The target is DNA polymerase III subunit delta from Rhodobacterales, possibly only one domain of it.

Target sequence: MTDARDPLHSLRRPRLLVQAARHGQASYRRERDLRRIAGAQAMPGPVLPALLDAEAALEQTRKTGDAGYDIARHVEVLIALMAEARRLPAPA

Starting binder, which served as the first template: MKEKYEKKIKKKKKMLKYYKKKLKKLLKKLPPDDEEIKFWKKQIKKILKKIDEIGLEKVAKNPRLFKFIKILPKYTEEKVKELKKKKKKQ

Predicted complex (target, then binder):
């Protein structure tokens, strides 16, 4: 019973972000959405660590009130993060 | 450009006009109760400004942005209803 499969539960993000990311799970398309996050290039390394880094950077801009904070991108990254976390095998 | 793609963009632009109108009404219904609601209102205001700045077509052609705008009215309306229910209990 690990929290790795539901990272939003433990992250303490605003409810708007959590609700949006959960809603987006049904429309997640792995290849398309990961390409949108990485841009025109393929994801350069392991997917989950890269998503965690991207999410952490977005959360930092949110917490500091950065004018460049992009909620739509934050939600997109959270959707992928949740979906990719579900692809991990459960801890033995 | 394929005719099917052009129809999709035209449909998304119509949906965006509806979402924009609904968000403007819902924004008026969100009181300044706490930091979560202030954040919510700030994001709605930024989205409405973005639509005005780059136009409906560019928003419709941006899958990330359109996807977020599509869900925003539903969750905002649910939040407004939740706040009204709390007020009635007072």
């Amino acid at each position: 019973m690990t929290d790795a499969r539901d990272p939003l539960h433990s992250l303490r993000r605003p409810r708007l972000l959590v609700q949006a990311a959960r809603h987006g799970q049904a429309s997640y398309r792995r290849e398309r959405d990961l390409r949108r996050i990485a841009g025109a290039q393929a994801m350069p390394g392991p997917v989950l660590p890269a998503l965690l880094d991207a999410e952490a950077a977005l959360e930092q801009t949110r917490k500091t009130g950065d004018a460049g904070y992009d909620i739509a991108r934050h939600v997109e990254v959270l959707i992928a993060l949740m979906a990719e976390a579900r692809r991990l095998p459960a801890p033995a | 450009m394929k005719e099917k793609y052009e129809k999709k963009i035209k449909k998304k632009k119509k949906m965006l006009k509806y979402y924009k109108k609904k968000l403007k009404k819902l924004l008026k219904k969100l009181p300044p109760d706490d930091e979560e609601i202030k954040f919510w209102k700030k994001q709605i205001k930024k989205i409405l400004k973005k639509i005005d700045e780059i136009g409906l077509e560019k928003v419709a052609k941006n899958p990330r942005l359109f996807k977020f705008i599509k869900i925003l009215p539903k969750y905002t309306e649910e939040k407004v209803k939740e706040l009204k229910k709390k007020k009635k209990k007072q």

Every structure and every outcome described here was computed; nothing was made or measured in a laboratory.

## Variant 1: positions 39 and 46

Two replacements were made on the binder's second helix: aspartate in place of Phe39 and valine in place of Lys46. The pair was computed to be strongly unfavorable, so the template stayed as it was. Phe39 had rested against target Pro14, Arg62, Tyr69 and Ile71, while the side chain of Lys46 hydrogen-bonded to the backbone of target Tyr69. The new complex could not be modelled with confidence, so its contacts cannot be read. A likely factor is that aspartate brought a charge to a largely nonpolar spot.

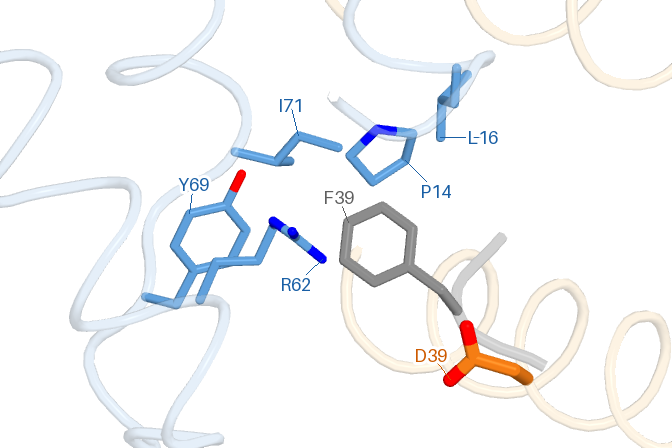
Aspartate in place of Phe39 (orange; old side chain gray), laid onto the earlier pose near target Pro14, Leu16, Arg62, Tyr69 and Ile71 (blue). These views use one predicted model apiece and draw its polar contacts as dashes; some don't hold up in repeat predictions, and the text doesn't count them.

## Variant 2: positions 68 and 71

On the fourth helix, leucine took the place of Phe68 and methionine the place of Ile71. Predicted affinity fell sharply, and neither replacement was kept. In the template, Phe68 touched target Ile71, Ala72 and Val75, and the binder's Ile71 touched target Ala20 and His23. No reliable placement emerged for the variant. Both newcomers are nonpolar, so polarity cannot be the problem; perhaps the loss of the aromatic ring at 68 mattered.

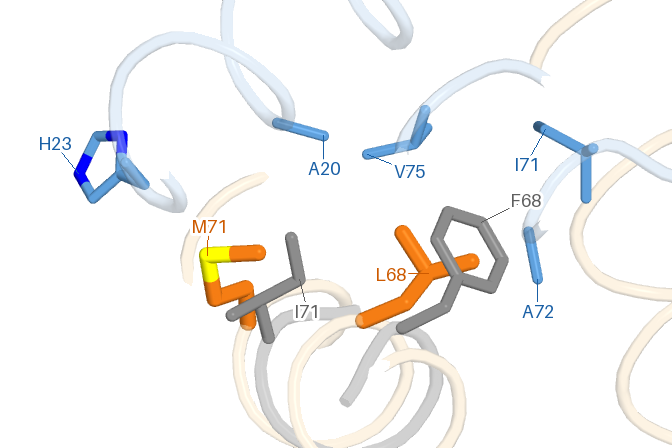
Leucine in place of Phe68 and methionine in place of Ile71, with target Ala20, His23, Ile71, Ala72 and Val75.

## Variant 3: positions 68 and 75

Asparagine in place of Phe68 was combined with leucine in place of Tyr75, also on the fourth helix. The calculation strongly disfavored the combination, and the template was retained. Tyr75 had touched target Gln19 and His23 and hydrogen-bonded to His23; Phe68 had covered Ile71, Ala72 and Val75 of the target. The model gave no trustworthy view of what replaced these contacts. Asparagine is polar, which probably suits that nonpolar trio poorly.

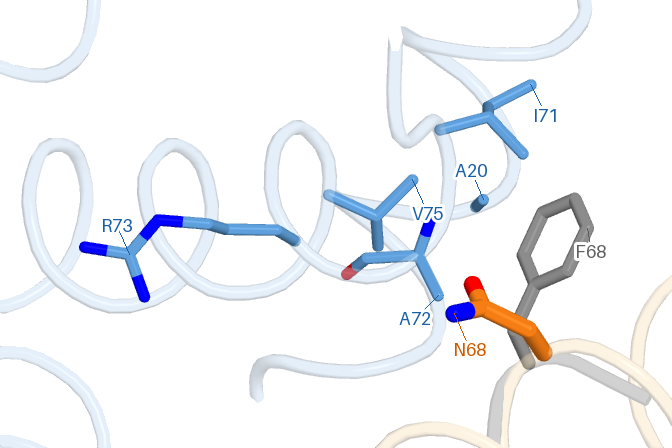
Asparagine in place of Phe68, laid onto the earlier pose near target Ala20, Ile71, Ala72, Arg73 and Val75.

## Variant 4: positions 65 and 68

Here tyrosine was placed at two fourth-helix positions, in place of Leu65 and in place of Phe68. The variant underperformed the template in silico by a wide margin and was dropped. Leu65 had made only marginal contact with target Ala72, whereas Phe68 was seated against Ile71, Ala72 and Val75. Where the two tyrosines would settle remained uncertain. Tyrosine keeps the ring of phenylalanine but adds a polar hydroxyl, which may be unwelcome beside those nonpolar side chains.

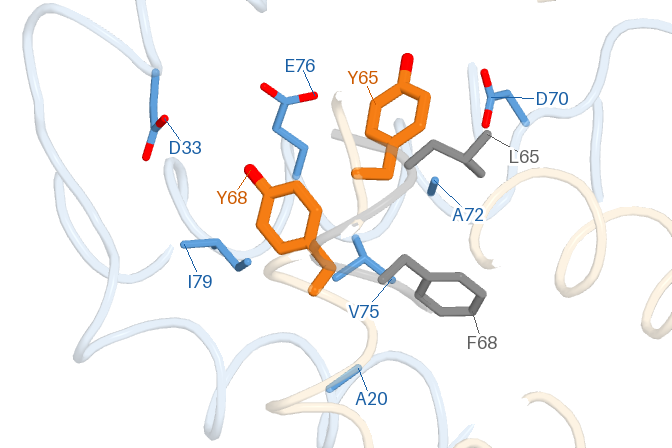
Tyrosine in place of Leu65 and of Phe68, with target Ala20, Asp33, Asp70, Ala72, Val75, Glu76 and Ile79.

## Variant 5: positions 39 and 68

Lysine in place of Phe39 on the second helix was joined by histidine in place of Phe68 on the fourth. The modelled interaction became much weaker, leaving the template unchanged. Both phenylalanines had met target Ile71, one from each helix. With the pose unresolved, no new contacts can be assigned. Each replacement exchanged a nonpolar ring for a more polar side chain, a plausible reason for the loss, though the two effects cannot be separated.

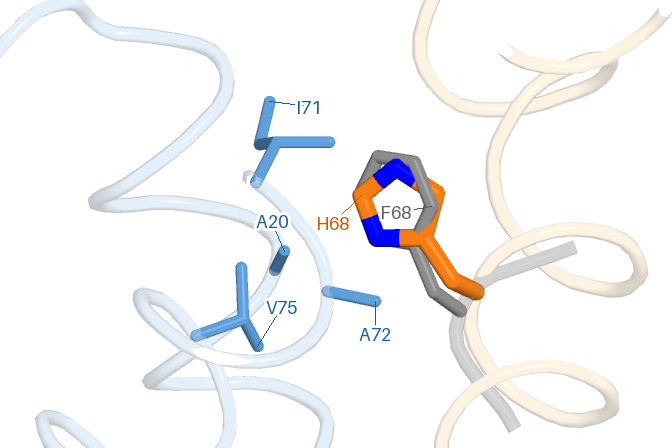
Histidine in place of Phe68, laid onto the earlier pose near target Ala20, Ile71, Ala72 and Val75.

## Variant 6: positions 39 and 75

Leucine stood in place of Phe39, and histidine in place of Tyr75. By calculation this was highly unfavorable, and the template was not altered. Phe39 had contacted target Pro14, Arg62, Tyr69 and Ile71; Tyr75 had contacted Gln19 and His23. The variant's own interface was too uncertain to describe. Leucine is nonpolar but smaller than phenylalanine and has no ring, so it may have covered this patch less well.

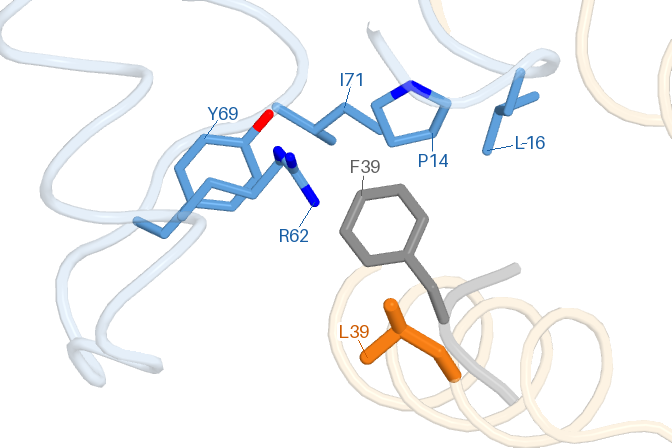
Leucine in place of Phe39, laid onto the earlier pose near target Pro14, Leu16, Arg62, Tyr69 and Ile71.

## Variant 7: positions 65 and 79

Two fourth-helix residues changed: phenylalanine in place of Leu65 and serine in place of Lys79. The pair was disfavored by the calculation, and the template remained in use. The binder shifted on the target. Phe65 found no lasting contact, while Ser79 touched target Gln19. Glu78 gained a hydrogen bond to His23, but Lys46 lost its hydrogen bond to the backbone of Tyr69, Pro63 lost Arg36, and the binder's Ile71 lost Ala20. Lys79 had been near target Arg15, a like charge, yet removing it brought no predicted benefit here. The contacts do not show which replacement caused the shift.

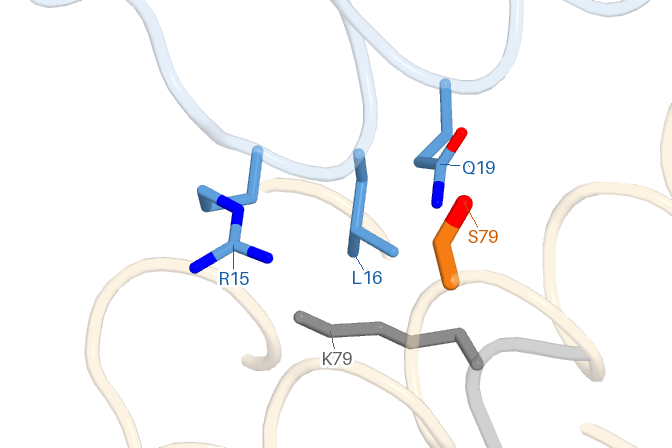
Serine in place of Lys79, with the old binder laid onto the new pose, near target Arg15, Leu16 and Gln19.

## Variant 8: positions 36 and 82

Arginine in place of Glu36, on the second helix, accompanied lysine in place of Glu82, on the fourth. Predicted affinity dropped heavily, and the template carried on without them. Both glutamates had served target Arg15: Glu36 by a hydrogen bond to its backbone, Glu82 by a salt bridge. No dependable pose was obtained afterward. Both replacements put positive charge where negative charge had faced Arg15, so repulsion is a reasonable inference.

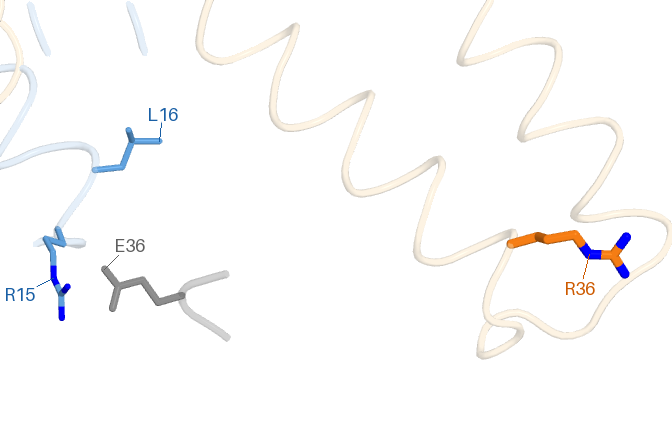
Arginine in place of Glu36, laid onto the earlier pose near target Arg15 and Leu16.

## Variant 9: positions 39 and 67

Tyrosine in place of Phe39 was paired with arginine in place of Lys67, on the fourth helix. The variant outperformed the template in silico and became the new template. Tyr39 touched target Pro14 and Leu16, giving up Arg62, Tyr69 and Ile71. Arg67 kept the hydrogen bond to Ser27 and the salt bridge with Asp33, and added contact with Ile79, despite lying near the like charges of Arg32 and Arg36. Tyr75 gained Leu16 and Ala20, and Glu78 gained a hydrogen bond to His23; Lys46, Pro63 and the binder's Ile71 each lost a contact. Arginine's larger side chain may explain the added reach at 67, but the pair's gain cannot be divided.

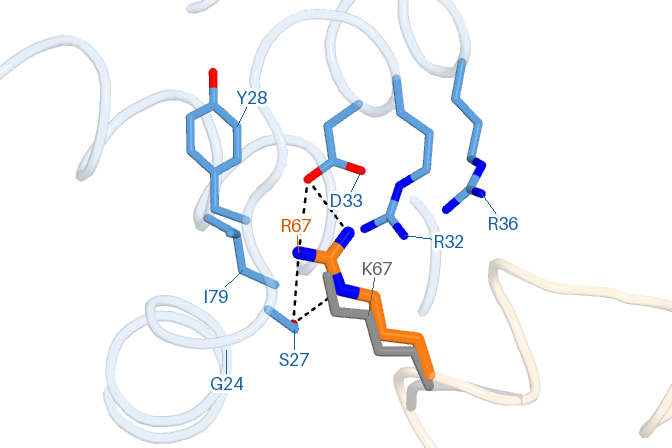
Arginine in place of Lys67, with target Gly24, Ser27, Tyr28, Arg32, Asp33, Arg36 and Ile79.

## Variant 10: positions 67 and 78

Glutamine in place of Arg67 and tyrosine in place of Glu78 were introduced together on the fourth helix. They were computed to be strongly unfavorable, so Arg67 and Glu78 stayed. Arg67 had bridged to target Asp33 and hydrogen-bonded to Ser27, while Glu78 had hydrogen-bonded to His23. The resulting arrangement could not be predicted reliably. Glutamine is neutral and cannot form a salt bridge with Asp33, which may account for part of the fall.

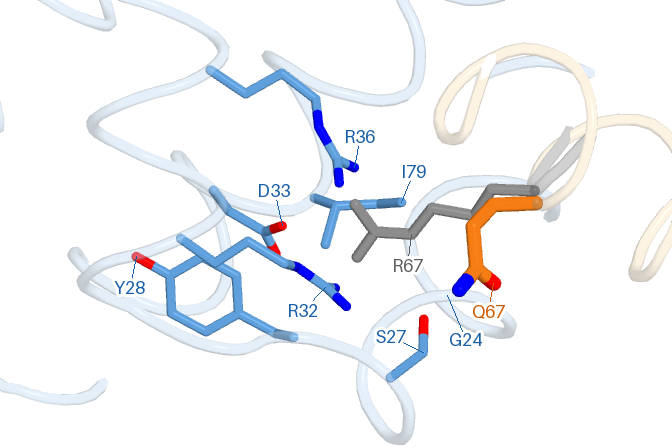
Glutamine in place of Arg67, laid onto the earlier pose near target Gly24, Ser27, Tyr28, Arg32, Asp33, Arg36 and Ile79.

## Variant 11: positions 71 and 78

Valine replaced Ile71, and alanine replaced Glu78. The modelled interaction weakened greatly, and the template was left intact. The binder's Ile71 had touched target Ala20, and Glu78 had held its hydrogen bond to His23. What followed is unclear, because the model was not confident of the complex. Alanine's side chain cannot hydrogen-bond, so the link to His23 was probably lost.

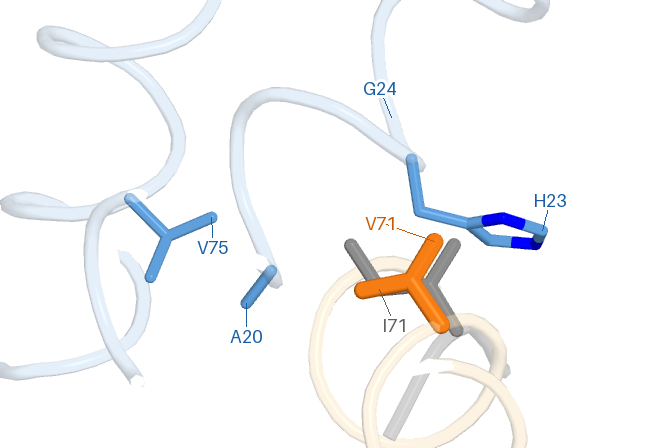
Valine in place of Ile71, with target Ala20, His23, Gly24 and Val75.

## Variant 12: positions 39 and 71

Tryptophan in place of Tyr39 was tested with leucine in place of Ile71. This variant underperformed in silico, and the template was kept. Trp39 touched target Pro14, Arg62 and Ile71 but no longer Leu16. Leu71 gave up Ala20 for slight contact with Gly24 and Ile79, and Tyr75 lost Leu16. Leucine matches isoleucine in size and polarity but branches differently, which might explain the poorer contact at 71.

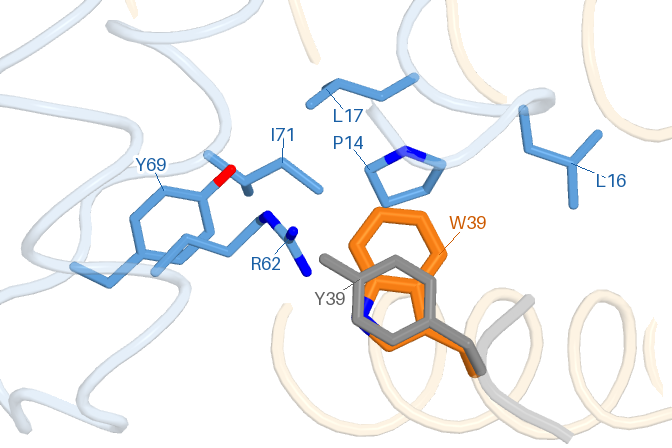
Tryptophan in place of Tyr39, with target Pro14, Leu16, Leu17, Arg62, Tyr69 and Ile71.

## Variant 13: positions 64 and 75

Threonine in place of Arg64 and valine in place of Tyr75 were both fourth-helix replacements. Predicted affinity rose by a large margin, and the variant became the template. Arg64 had formed a salt bridge with target Glu76 and a hydrogen bond to the backbone of Arg36, but it also lay near the like charge of Arg73. Thr64 kept contact with Ala72 and Glu76 and hydrogen-bonded to Glu76. Val75 still met Leu16, Gln19, Ala20 and His23. Elsewhere, Glu36 gained Leu16, Trp40 gained Leu17 and Pro63 regained Arg36, while Tyr39 and Gln43 lost Leu16. Relief from the charge clash with Arg73 may have helped, but neither replacement was tested alone.

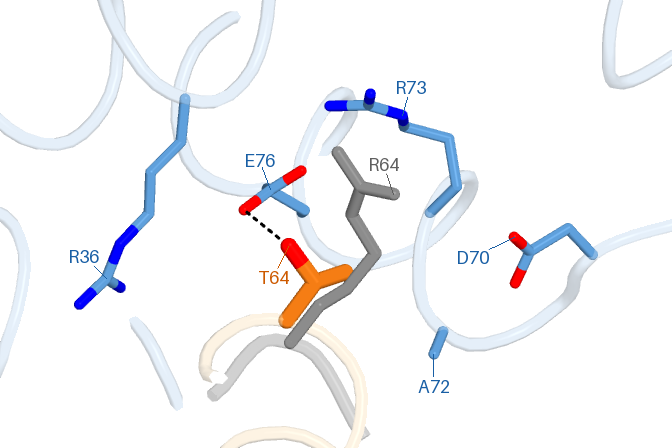
Threonine in place of Arg64, with target Arg36, Asp70, Ala72, Arg73 and Glu76.

## Variant 14: positions 31 and 43

Asparagine in place of Pro31, in a loop, was combined with isoleucine in place of Gln43, on the second helix. The pair was favored by the calculation and entered the template. Position 31 had no lasting target contact before or after, so the contacts do not reveal what asparagine contributed. Gln43 had touched target Ile71; Ile43 touched both Leu16 and Ile71, as might be expected of a nonpolar side chain beside nonpolar neighbors. Phe68 and Leu72 also gained Leu16. In exchange, Glu36 lost its salt bridge with Arg15, though it still touched that residue, and Trp40 lost Leu17.

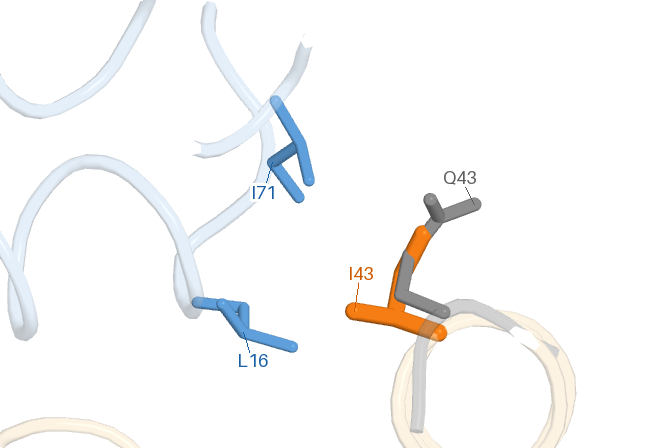
Isoleucine in place of Gln43, with target Leu16 and Ile71.

## Variant 15: positions 68 and 82

Isoleucine in place of Phe68 was joined by aspartate in place of Glu82. The combination was computed to be unfavorable, and the template did not change. Ile68 kept target Ala72 and Val75 but lost Leu16 and Ile71. Asp82 made no lasting contact, whereas Glu82 had formed a salt bridge with Arg15. Aspartate carries the same charge on a shorter side chain, so it may simply have fallen short.

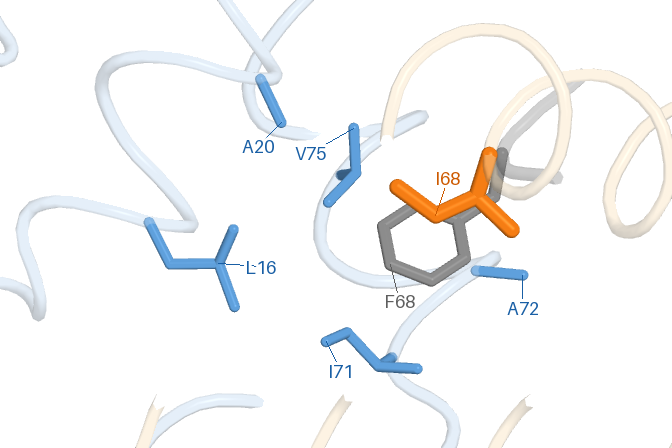
Isoleucine in place of Phe68, with target Leu16, Ala20, Ile71, Ala72 and Val75.

## Variant 16: positions 71 and 82

Phenylalanine took the place of Ile71, and alanine the place of Glu82. Predicted affinity fell, and the template was again retained. Phe71 left target Ala20 and touched His23, Gly24 and Ile79 instead. Ala82 had no lasting contact. Being uncharged, alanine could not replace the salt bridge with Arg15, a probable contributor to the decline.

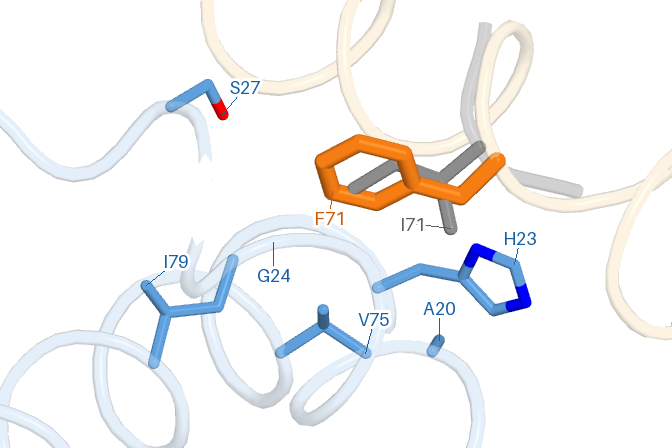
Phenylalanine in place of Ile71, with target Ala20, His23, Gly24, Ser27, Val75 and Ile79.

## The final design

The best design overall was the template set by variant 14, carrying Asn31, Tyr39, Ile43, Thr64, Arg67 and Val75. Its predicted affinity was far better than that of the starting binder.

Final binder sequence: MKEKYEKKIKKKKKMLKYYKKKLKKLLKKLNPDDEEIKYWKKIIKKILKKIDEIGLEKVAKNPTLFRFIKILPKVTEEKVKELKKKKKKQ

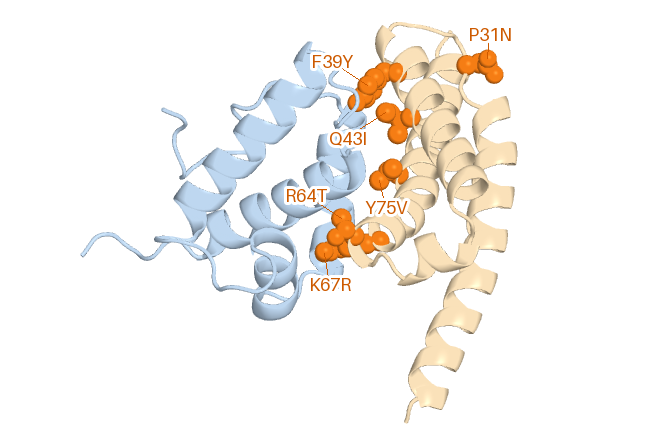
The whole final complex, with the target pale blue, the binder pale orange and the side chains that differ from the start shown as orange spheres.

## What this target wants from a binder

The predictions favor a nonpolar center framed by well-placed charges. On the fourth helix, phenylalanine at 68 faces target Leu16, Ile71, Ala72 and Val75; leucine, isoleucine, asparagine, histidine and tyrosine all appeared there in losing pairs. Isoleucine at 71 likewise outlasted methionine, valine, leucine and phenylalanine. On the second helix, position 39 favored an aromatic residue, with tyrosine in the final design, and isoleucine at 43 suited Leu16 and Ile71.

Around that center, the predictions favor positive charge at 67 for target Asp33, and glutamate at 82 for Arg15 and at 78 for His23. Threonine at 64 and valine at 75 came in together, so their separate worth is unknown. The patterns to avoid are polar or charged side chains at 39 and 68, positive charge facing Arg15 from 36 and 82, and a shortened or neutral side chain at 82. Because every variant changed two positions at once, these lessons are tendencies, not proof about any single residue.